Nanobody variants against a DUF4136 domain-containing protein

Target, a DUF4136 domain-containing protein from Pseudomonadota: MRRHVKALLMVAASALLASCATDKMRSKETLLTDTLRSYASTIRWGAVENAQAFIDPKVLAEHPPSTLELERFKQVQITGYNEQPALPVGDNEVRQTVEISLVNVNTQAARSVIDRQTWRYDEEAKRWWLMTGLPVITQAQ

Starting nanobody, numbered sequentially along the chain: QLQLVESGGGLVQAGGSMRLSCAASRNVASFPVGWHRQAPGKQRELVAKIYYESTIYADSVKGRFTISRDNTKNTVYLQMNSLKVEDTAVYYCAALDPSSAKEYWGQGTQVTVSS

Structure prediction before any mutation:
């Protein structure tokens, strides 16, 4: 009789712990999905100055976008943002490759760039940060 | 919360002009705002965007359409000149709130260009 009660309590405790771990993983994954969606919208609409809010604060402080880099975004229209699946790299890091389609606003010339993004989860802030900065769109032709 | 209400649509003959208005329920001076259109049986397409002083146009309307804004009225305009039958569509106003990355869409206004 006491063995069955102890076995039931251990099984119940194990189920609760497994449920908590699963809920934490789902919450972090949901936050990643929401973060990537919000970033995609911000870039697609050309709100590049606001896209800086996604960048890791230390990365942004060490490598702030120059005025020239920000002005170059005004010379193009974003016409596409084609994401590949995000690939986990350990527990707190994800990499994503995005093809960004552009049109020069003066010449109407179309081109694409590949933006290779690294995102890192900050356990303390409960946020995913972009570690790679804004897309590089300076390649001509 | 942001509400966008389009107005100014209707029936116009080819070669004519029409101005659409997008009234915002609050200040959108710092928001990128765009006009999109959807013709019957086609996908919705970007027509024009304005963000501060920067304007962008679809190739099919460049030189004929002009996007502008009046921040004192929280209103964005689309001036459409030299209208063609191909411009017949429902026109939608949309904006991005850059602080939340949330998109807002109006209900649309019908523009019909007759031959």
């Amino acid at each position: 009789m006491r063995r069955h009660v102890k076995a039931l309590l251990m099984v119940a405790a194990s189920a609760l712990l497994a449920s908590c771990a699963t809920d934490k993983m789902r919450s972090k994954e949901t936050l990643l999905t929401d973060t990537l969606r919000s970033y995609a919208s911000t870039i697609r609409w050309g709100a590049v100055e606001n896209a800086q809010a996604f960048i890791d604060p230390k990365v942004l402080a060490e490598h702030p976008p120059s005025t020239l880099e920000l002005e170059r975004f005004k010379q193009v229209q974003i016409t596409g943002y084609n994401e590949q699946p995000a690939l986990p790299v350990g527990d707190n890091e994800v990499r994503q490759t995005v093809e960004i389609s552009l049109v020069n606003v003066n010449t109407q010339a179309a081109r694409s760039v590949i933006d290779r993004q690294t995102w890192r989860y900050d356990e303390e802030a409960k946020r995913w940060w972009l570690m790679t900065g804004l897309p590089v769109i300076t390649q001509a032709q | 919360q942001l509400q966008l209400v389009e107005s100014g649509g209707g029936l116009v003959q080819a070669g004519g002009s029409m101005r659409l208005s997008c009234a915002a329920s609050r200040n959108v001076a710092s928001f990128p705002v765009g006009w999109h259109r959807q013709a019957p049986g086609k996908q919705r397409e970007l027509v024009a965007k304005i963000y501060y002083e920067s304007t962008i146009y679809a190739d099919s309307v460049k030189g004929r359409f002009t996007i502008s804004r009046d921040n004192t009225k929280n209103t964005v305009y689309l001036q459409m000149n030299s209208l063609k039958v191909e411009d017949t569509a429902v026109y939608y106003c949309a904006a991005l709130d850059p602080s939340s990355a949330k998109e807002y869409w109006g209900q649309g206004t019908q523009v019909t260009v007759s031959s």

All structures and changes in binding here are computed predictions, unconfirmed by measurement.

1. The leucine 96 to phenylalanine variant shows far better predicted binding than the starting nanobody. Leu96, in the binder's CDR3 loop, rests against Ser41 and Trp45 on a target helix. Phe96 keeps both contacts and also reaches target Thr42, while binder Pro98 picks up target Ala47. The broad aromatic ring probably covers this helical surface more fully. This variant becomes the parent, the design that receives the next mutation.

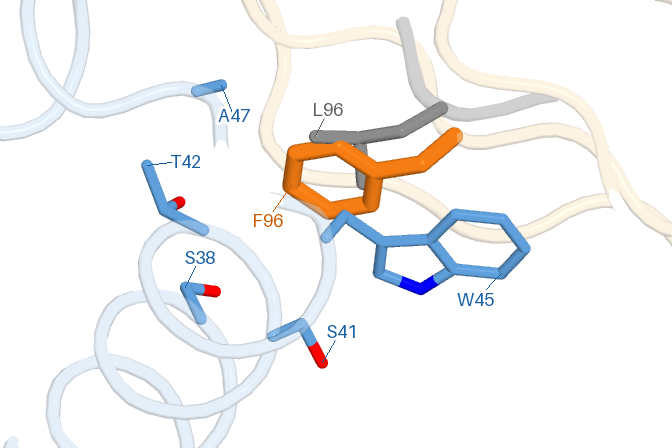
Leucine 96 to phenylalanine, with the old side chain in gray, the new one in orange, and target residues including Ser41, Thr42 and Trp45 in blue. In every panel, a dashed line is a polar contact in that particular model; the text follows the consensus of the predictions, so the two can differ.

2. Consider phenylalanine 96 to glutamine, which is predicted to worsen binding greatly. The variant cannot be placed reliably on the target, so its contacts are unknown. A flexible, polar amide is presumably a poor substitute for a ring lying against target Ser41, Thr42 and Trp45. The parent keeps Phe96.

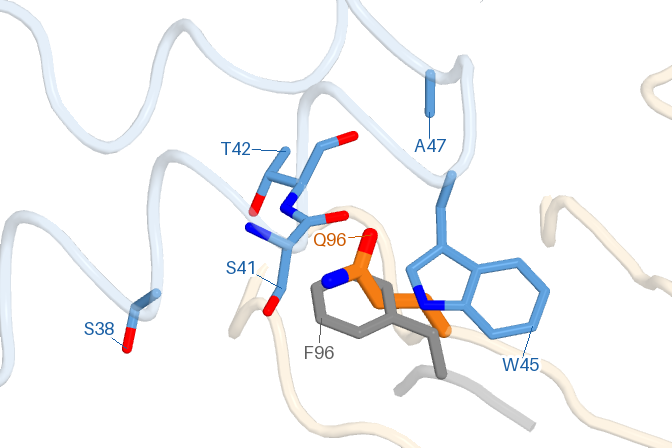
Phenylalanine 96 to glutamine, with target Ser41, Thr42 and Trp45.

3. When alanine 94 is mutated to tyrosine in the parent, predicted binding declines sharply. Ala94, in CDR3, sets its methyl group against target Trp45. Tyr94 instead hydrogen bonds to target Asn50, the nanobody shifts, and binder His36 and Glu103 both lose their packing against Trp45. There seems to be too little room for a large ring, and one new bond does not appear to repay the disruption. Ala94 stays.

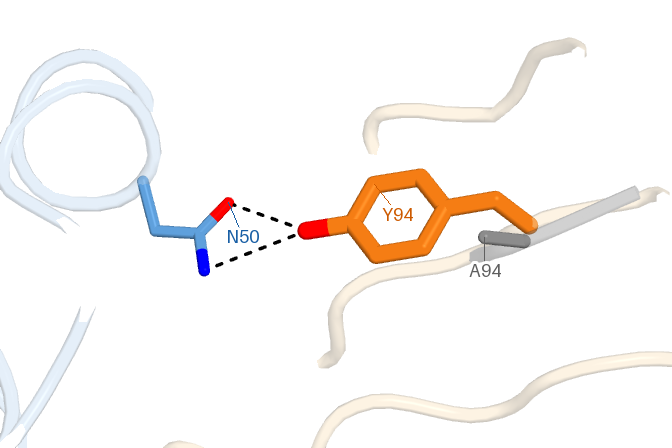
Alanine 94 to tyrosine, with target Asn50 and the parent laid onto the variant's pose.

4. The glutamate 103 to isoleucine variant shows much poorer predicted binding. In the parent, this CDR3 glutamate forms a salt bridge with target Arg44, and both touches and hydrogen bonds to target Trp45. No dependable model of the variant's complex emerges, but a hydrocarbon side chain can make neither polar interaction, which is a likely reason for the loss. Glu103 is retained.

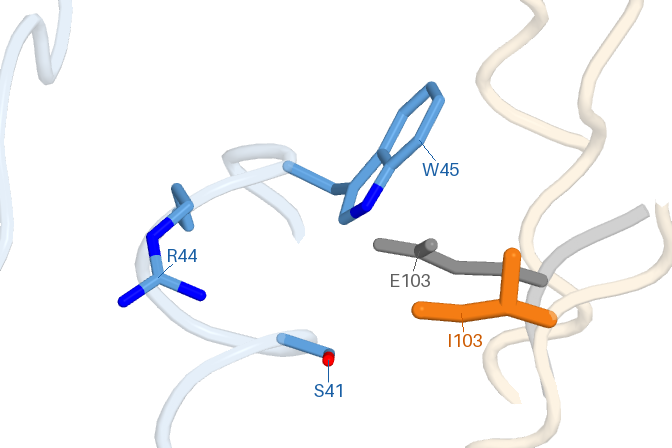
Glutamate 103 to isoleucine, with target Ser41, Arg44 and Trp45.

5. Consider isoleucine 56 to leucine, which is expected to improve binding. Ile56, in CDR2, contacts Gln77 on a target strand, and Leu56 touches both Gln77 and nearby Thr79. The two side chains are the same size, but leucine branches farther from the backbone, which may let it lie better along this surface. The Leu56 variant becomes the parent.

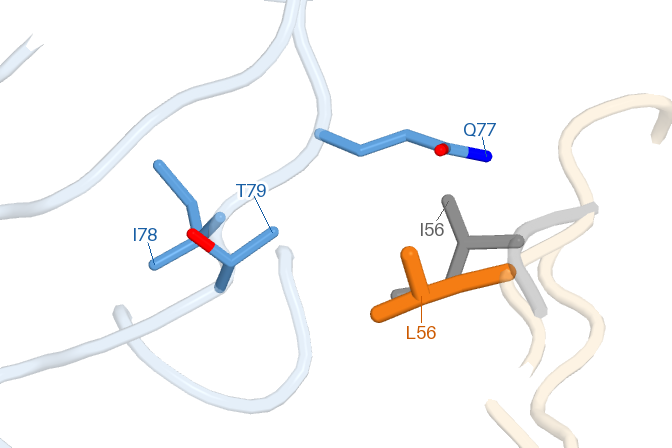
Isoleucine 56 to leucine, with target Gln77, Ile78 and Thr79.

6. When tyrosine 51 is changed to isoleucine, modelled binding declines. The ring of Tyr51, in CDR2, spans Gly46 and Ala47 in a target loop, whereas Ile51 reaches only Gly46. Binder Lys49 gains a hydrogen bond to the backbone of target Ile78, but this apparently does not make up for the coverage a flat ring provides. The parent keeps Tyr51.

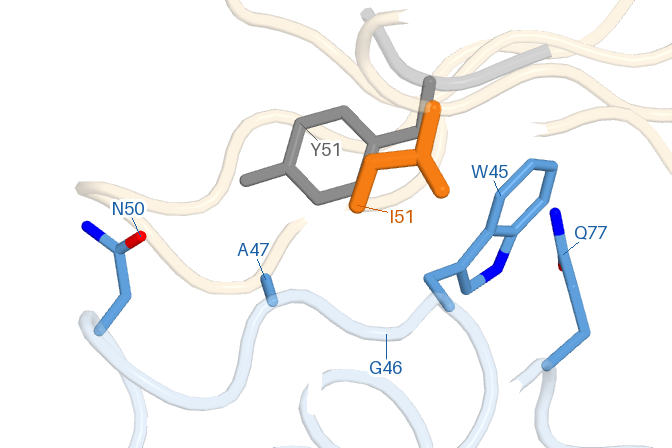
Tyrosine 51 to isoleucine, with target Trp45, Gly46 and Ala47.

7. The phenylalanine 96 to tyrosine variant shows far poorer computed binding. Tyr96 still lies against target Ser41, Thr42 and Trp45, and it adds hydrogen bonds to the backbone of target Ser38 and Thr42 and to the Thr42 side chain. Binder Ala101 loses its contact with Ser38. These contacts alone do not explain so large a drop. One possibility is that the hydroxyl crowds a snug site and must shed water to enter it, at a cost greater than its bonds return. Phe96 stays.

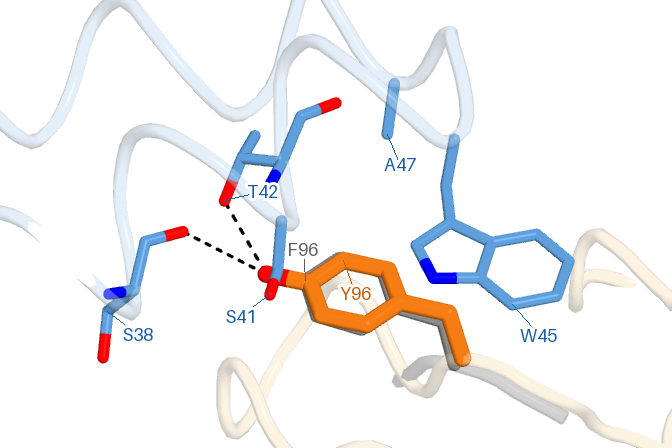
Phenylalanine 96 to tyrosine, with target Ser38, Ser41, Thr42 and Trp45.

8. Consider alanine 101 to isoleucine, which is predicted to weaken binding. Ala101, in CDR3, touches Ser38 on the target helix, and Ile101 keeps that contact while extending to target Phe54. An added hydrophobic contact would ordinarily look helpful, so the cause is unclear, although a bulky, beta-branched residue may strain the loop. Ala101 is retained.

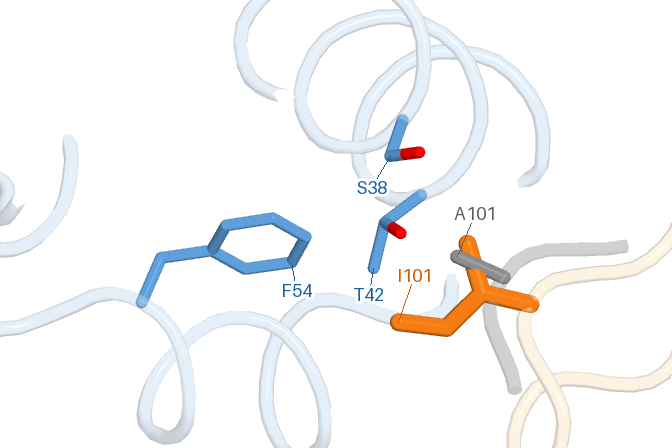
Alanine 101 to isoleucine, with target Ser38, Thr42 and Phe54.

9. When phenylalanine 96 is mutated to valine, predicted binding falls steeply. The variant's position on the target is too uncertain to read contacts from. Valine is hydrophobic but probably too short to cover target Ser41, Thr42 and Trp45. Together with leucine, glutamine and tyrosine, it suggests that this site favors a side chain that is both large and entirely nonpolar. The parent again keeps Phe96.

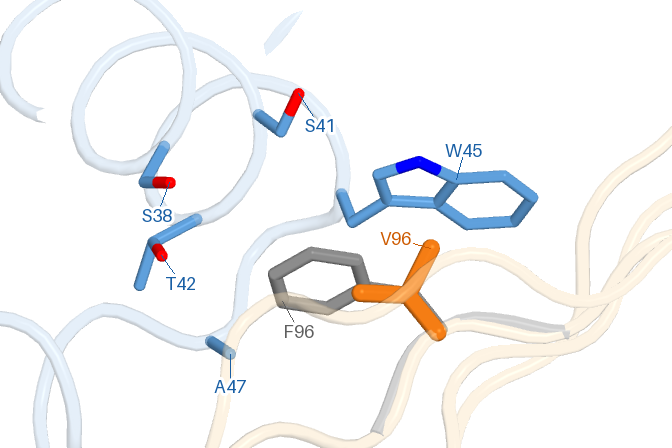
Phenylalanine 96 to valine, with the variant laid onto the parent's pose beside target Ser41, Thr42 and Trp45.

10. The proline 32 to tyrosine variant shows much better predicted binding. Pro32, in CDR1, touches target Trp45, while Tyr32 covers both Trp45 and Ala47. Other contacts rearrange as well. Binder Lys49 trades a hydrogen bond to the backbone of target Arg44 for bonds to the Trp45 backbone and to Gln77, and binder Leu46, in the framework, comes against Gln77. Meanwhile binder Ser54 loses its hydrogen bond to Gln77, and binder Leu56 leaves target Thr79. The gain may come from the larger ring, from this resettling, or from both. This variant becomes the parent.

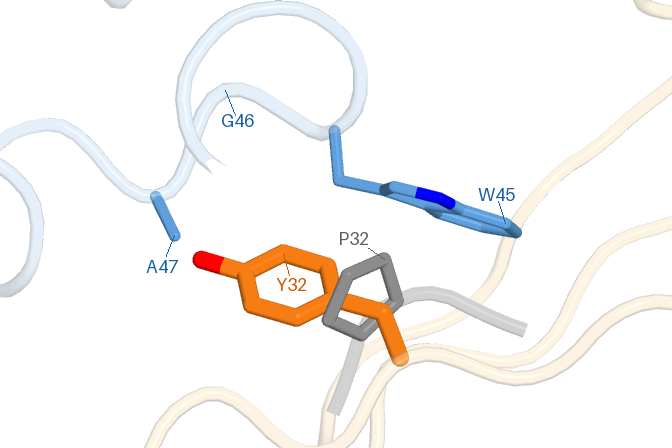
Proline 32 to tyrosine, with target Trp45, Gly46 and Ala47.

11. Consider leucine 56 to alanine, which is expected to leave binding about the same. In the current parent, Leu56 rests on target Gln77 and Val105. Ala56 only grazes Gln77, and binder Leu46 loses its contact with that residue too. These contacts seem to contribute little. Leucine's earlier advantage may have depended on target Thr79, which it no longer reaches now that Tyr32 is present. Leu56 stays.

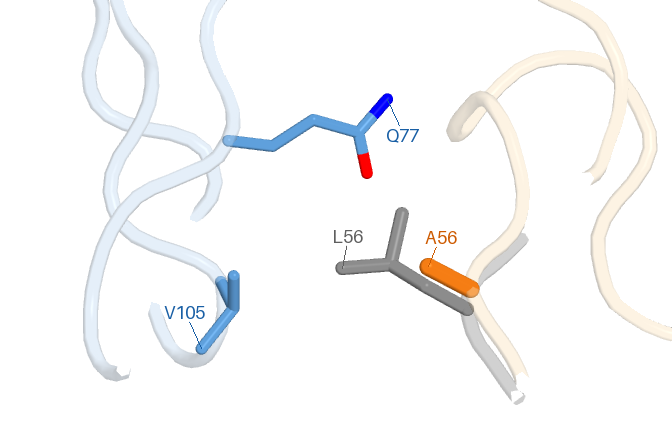
Leucine 56 to alanine, with target Gln77 and Val105.

12. When leucine 56 is changed to valine, modelled binding holds roughly steady. Val56 keeps the contact with target Gln77 but gives up target Val105. As with alanine, the result suggests that this position tolerates a smaller side chain in the present interface. The parent is unchanged.

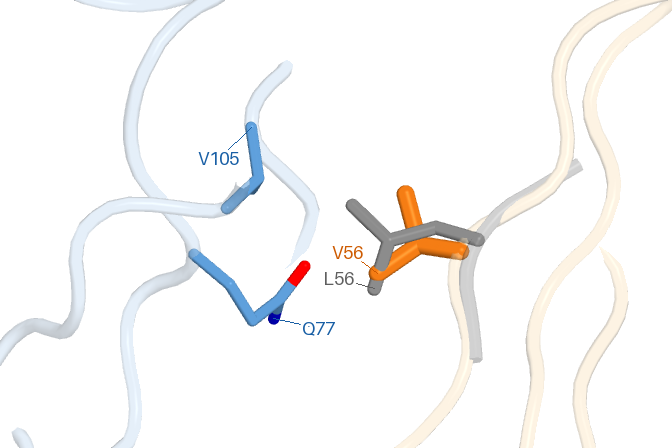
Leucine 56 to valine, with target Gln77 and Val105.

13. The lysine 49 to leucine variant shows poorer predicted binding. Lys49, in CDR2, lays its side chain against target Trp45 and hydrogen bonds to the Trp45 backbone and to target Gln77. Leu49 preserves only the packing, and binder Glu103 also loses its hydrogen bond to Trp45. Lysine probably suits the site because it combines a nonpolar stem with a tip that donates hydrogen bonds. Lys49 is retained.

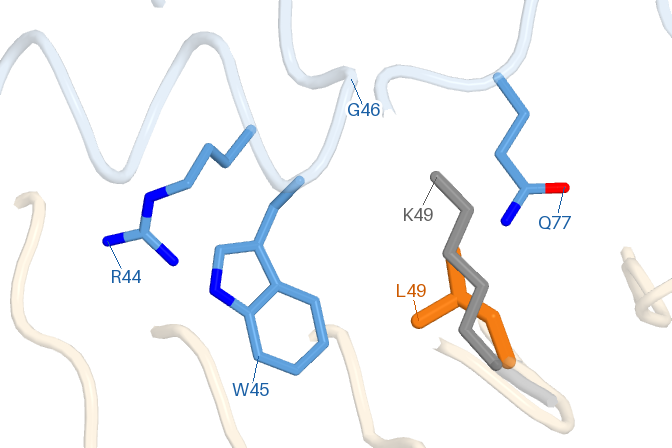
Lysine 49 to leucine, with target Arg44, Trp45, Gly46 and Gln77.

14. Consider proline 98 to valine, which leaves computed binding essentially unchanged. Either residue at this CDR3 position rests against target Asn50. A small nonpolar side chain appears sufficient, with no evident need for proline's rigid ring. The parent keeps Pro98.

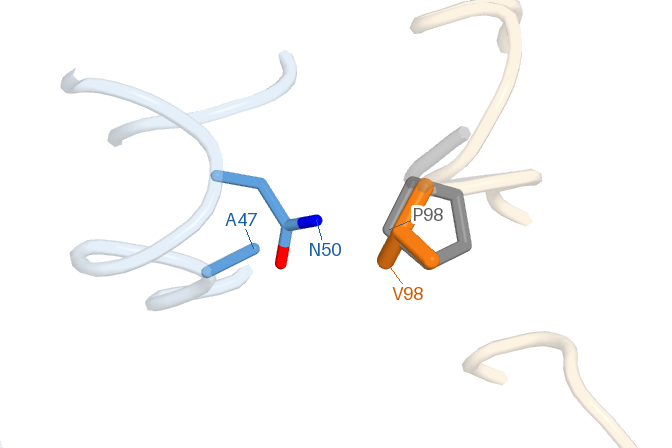
Proline 98 to valine, with target Ala47 and Asn50.

15. When glycine 34 is mutated to tyrosine, predicted binding declines greatly. Gly34, in CDR1, makes only faint contact with target Trp45. Tyr34 presses against Trp45 and hydrogen bonds to its backbone, but the nanobody moves. Binder Tyr32 leaves Trp45 and bonds to target Glu49 and Asn50, while binder Lys49 loses both its packing and its hydrogen bond with Trp45 and bonds to the backbone of target Gly46. Glycine probably leaves space that the tryptophan needs, so filling it displaces better contacts. Gly34 stays.

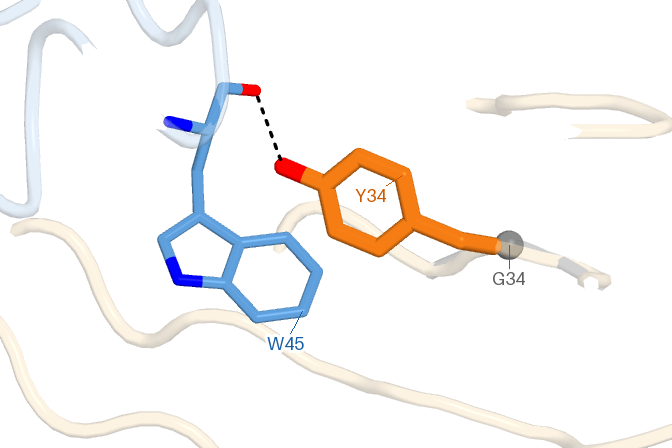
Glycine 34 to tyrosine, with target Trp45 and the parent laid onto the variant's pose.

The best design of the series is variant 10, which combines leucine 96 to phenylalanine, isoleucine 56 to leucine and proline 32 to tyrosine. It is predicted to bind far better than the starting nanobody, and its interface is modelled with confidence.

Its sequence is: QLQLVESGGGLVQAGGSMRLSCAASRNVASFYVGWHRQAPGKQRELVAKIYYESTLYADSVKGRFTISRDNTKNTVYLQMNSLKVEDTAVYYCAAFDPSSAKEYWGQGTQVTVSS

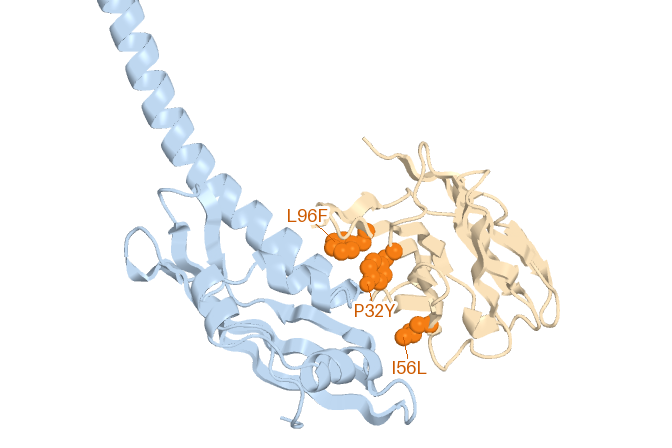
The whole final complex, with the target in pale blue, the binder in pale orange, and the side chains that differ from the start as orange spheres.

Against this target, the predictions favor a binder that surrounds target Trp45 without crowding it. On the binder, that means aromatic rings at Phe96 and Tyr32, support from His36, and very small residues at Gly34 and Ala94. Two charged binder residues supply key polar contacts: Glu103 pairs with target Arg44 and bonds to Trp45, while Lys49 links the Trp45 backbone to target Gln77. Tyrosine at binder position 51 and alanine at 101 are each favored over isoleucine, whereas positions 56 and 98 accept the small nonpolar replacements tried in the final design.

The predictions disfavor a short or polar side chain at binder position 96, even tyrosine, as well as bulky rings at 34 or 94 and purely hydrophobic replacements at 49 or 103. They also caution against judging a mutation by the contacts it adds, since preserving the fit around target Trp45 appears to matter more.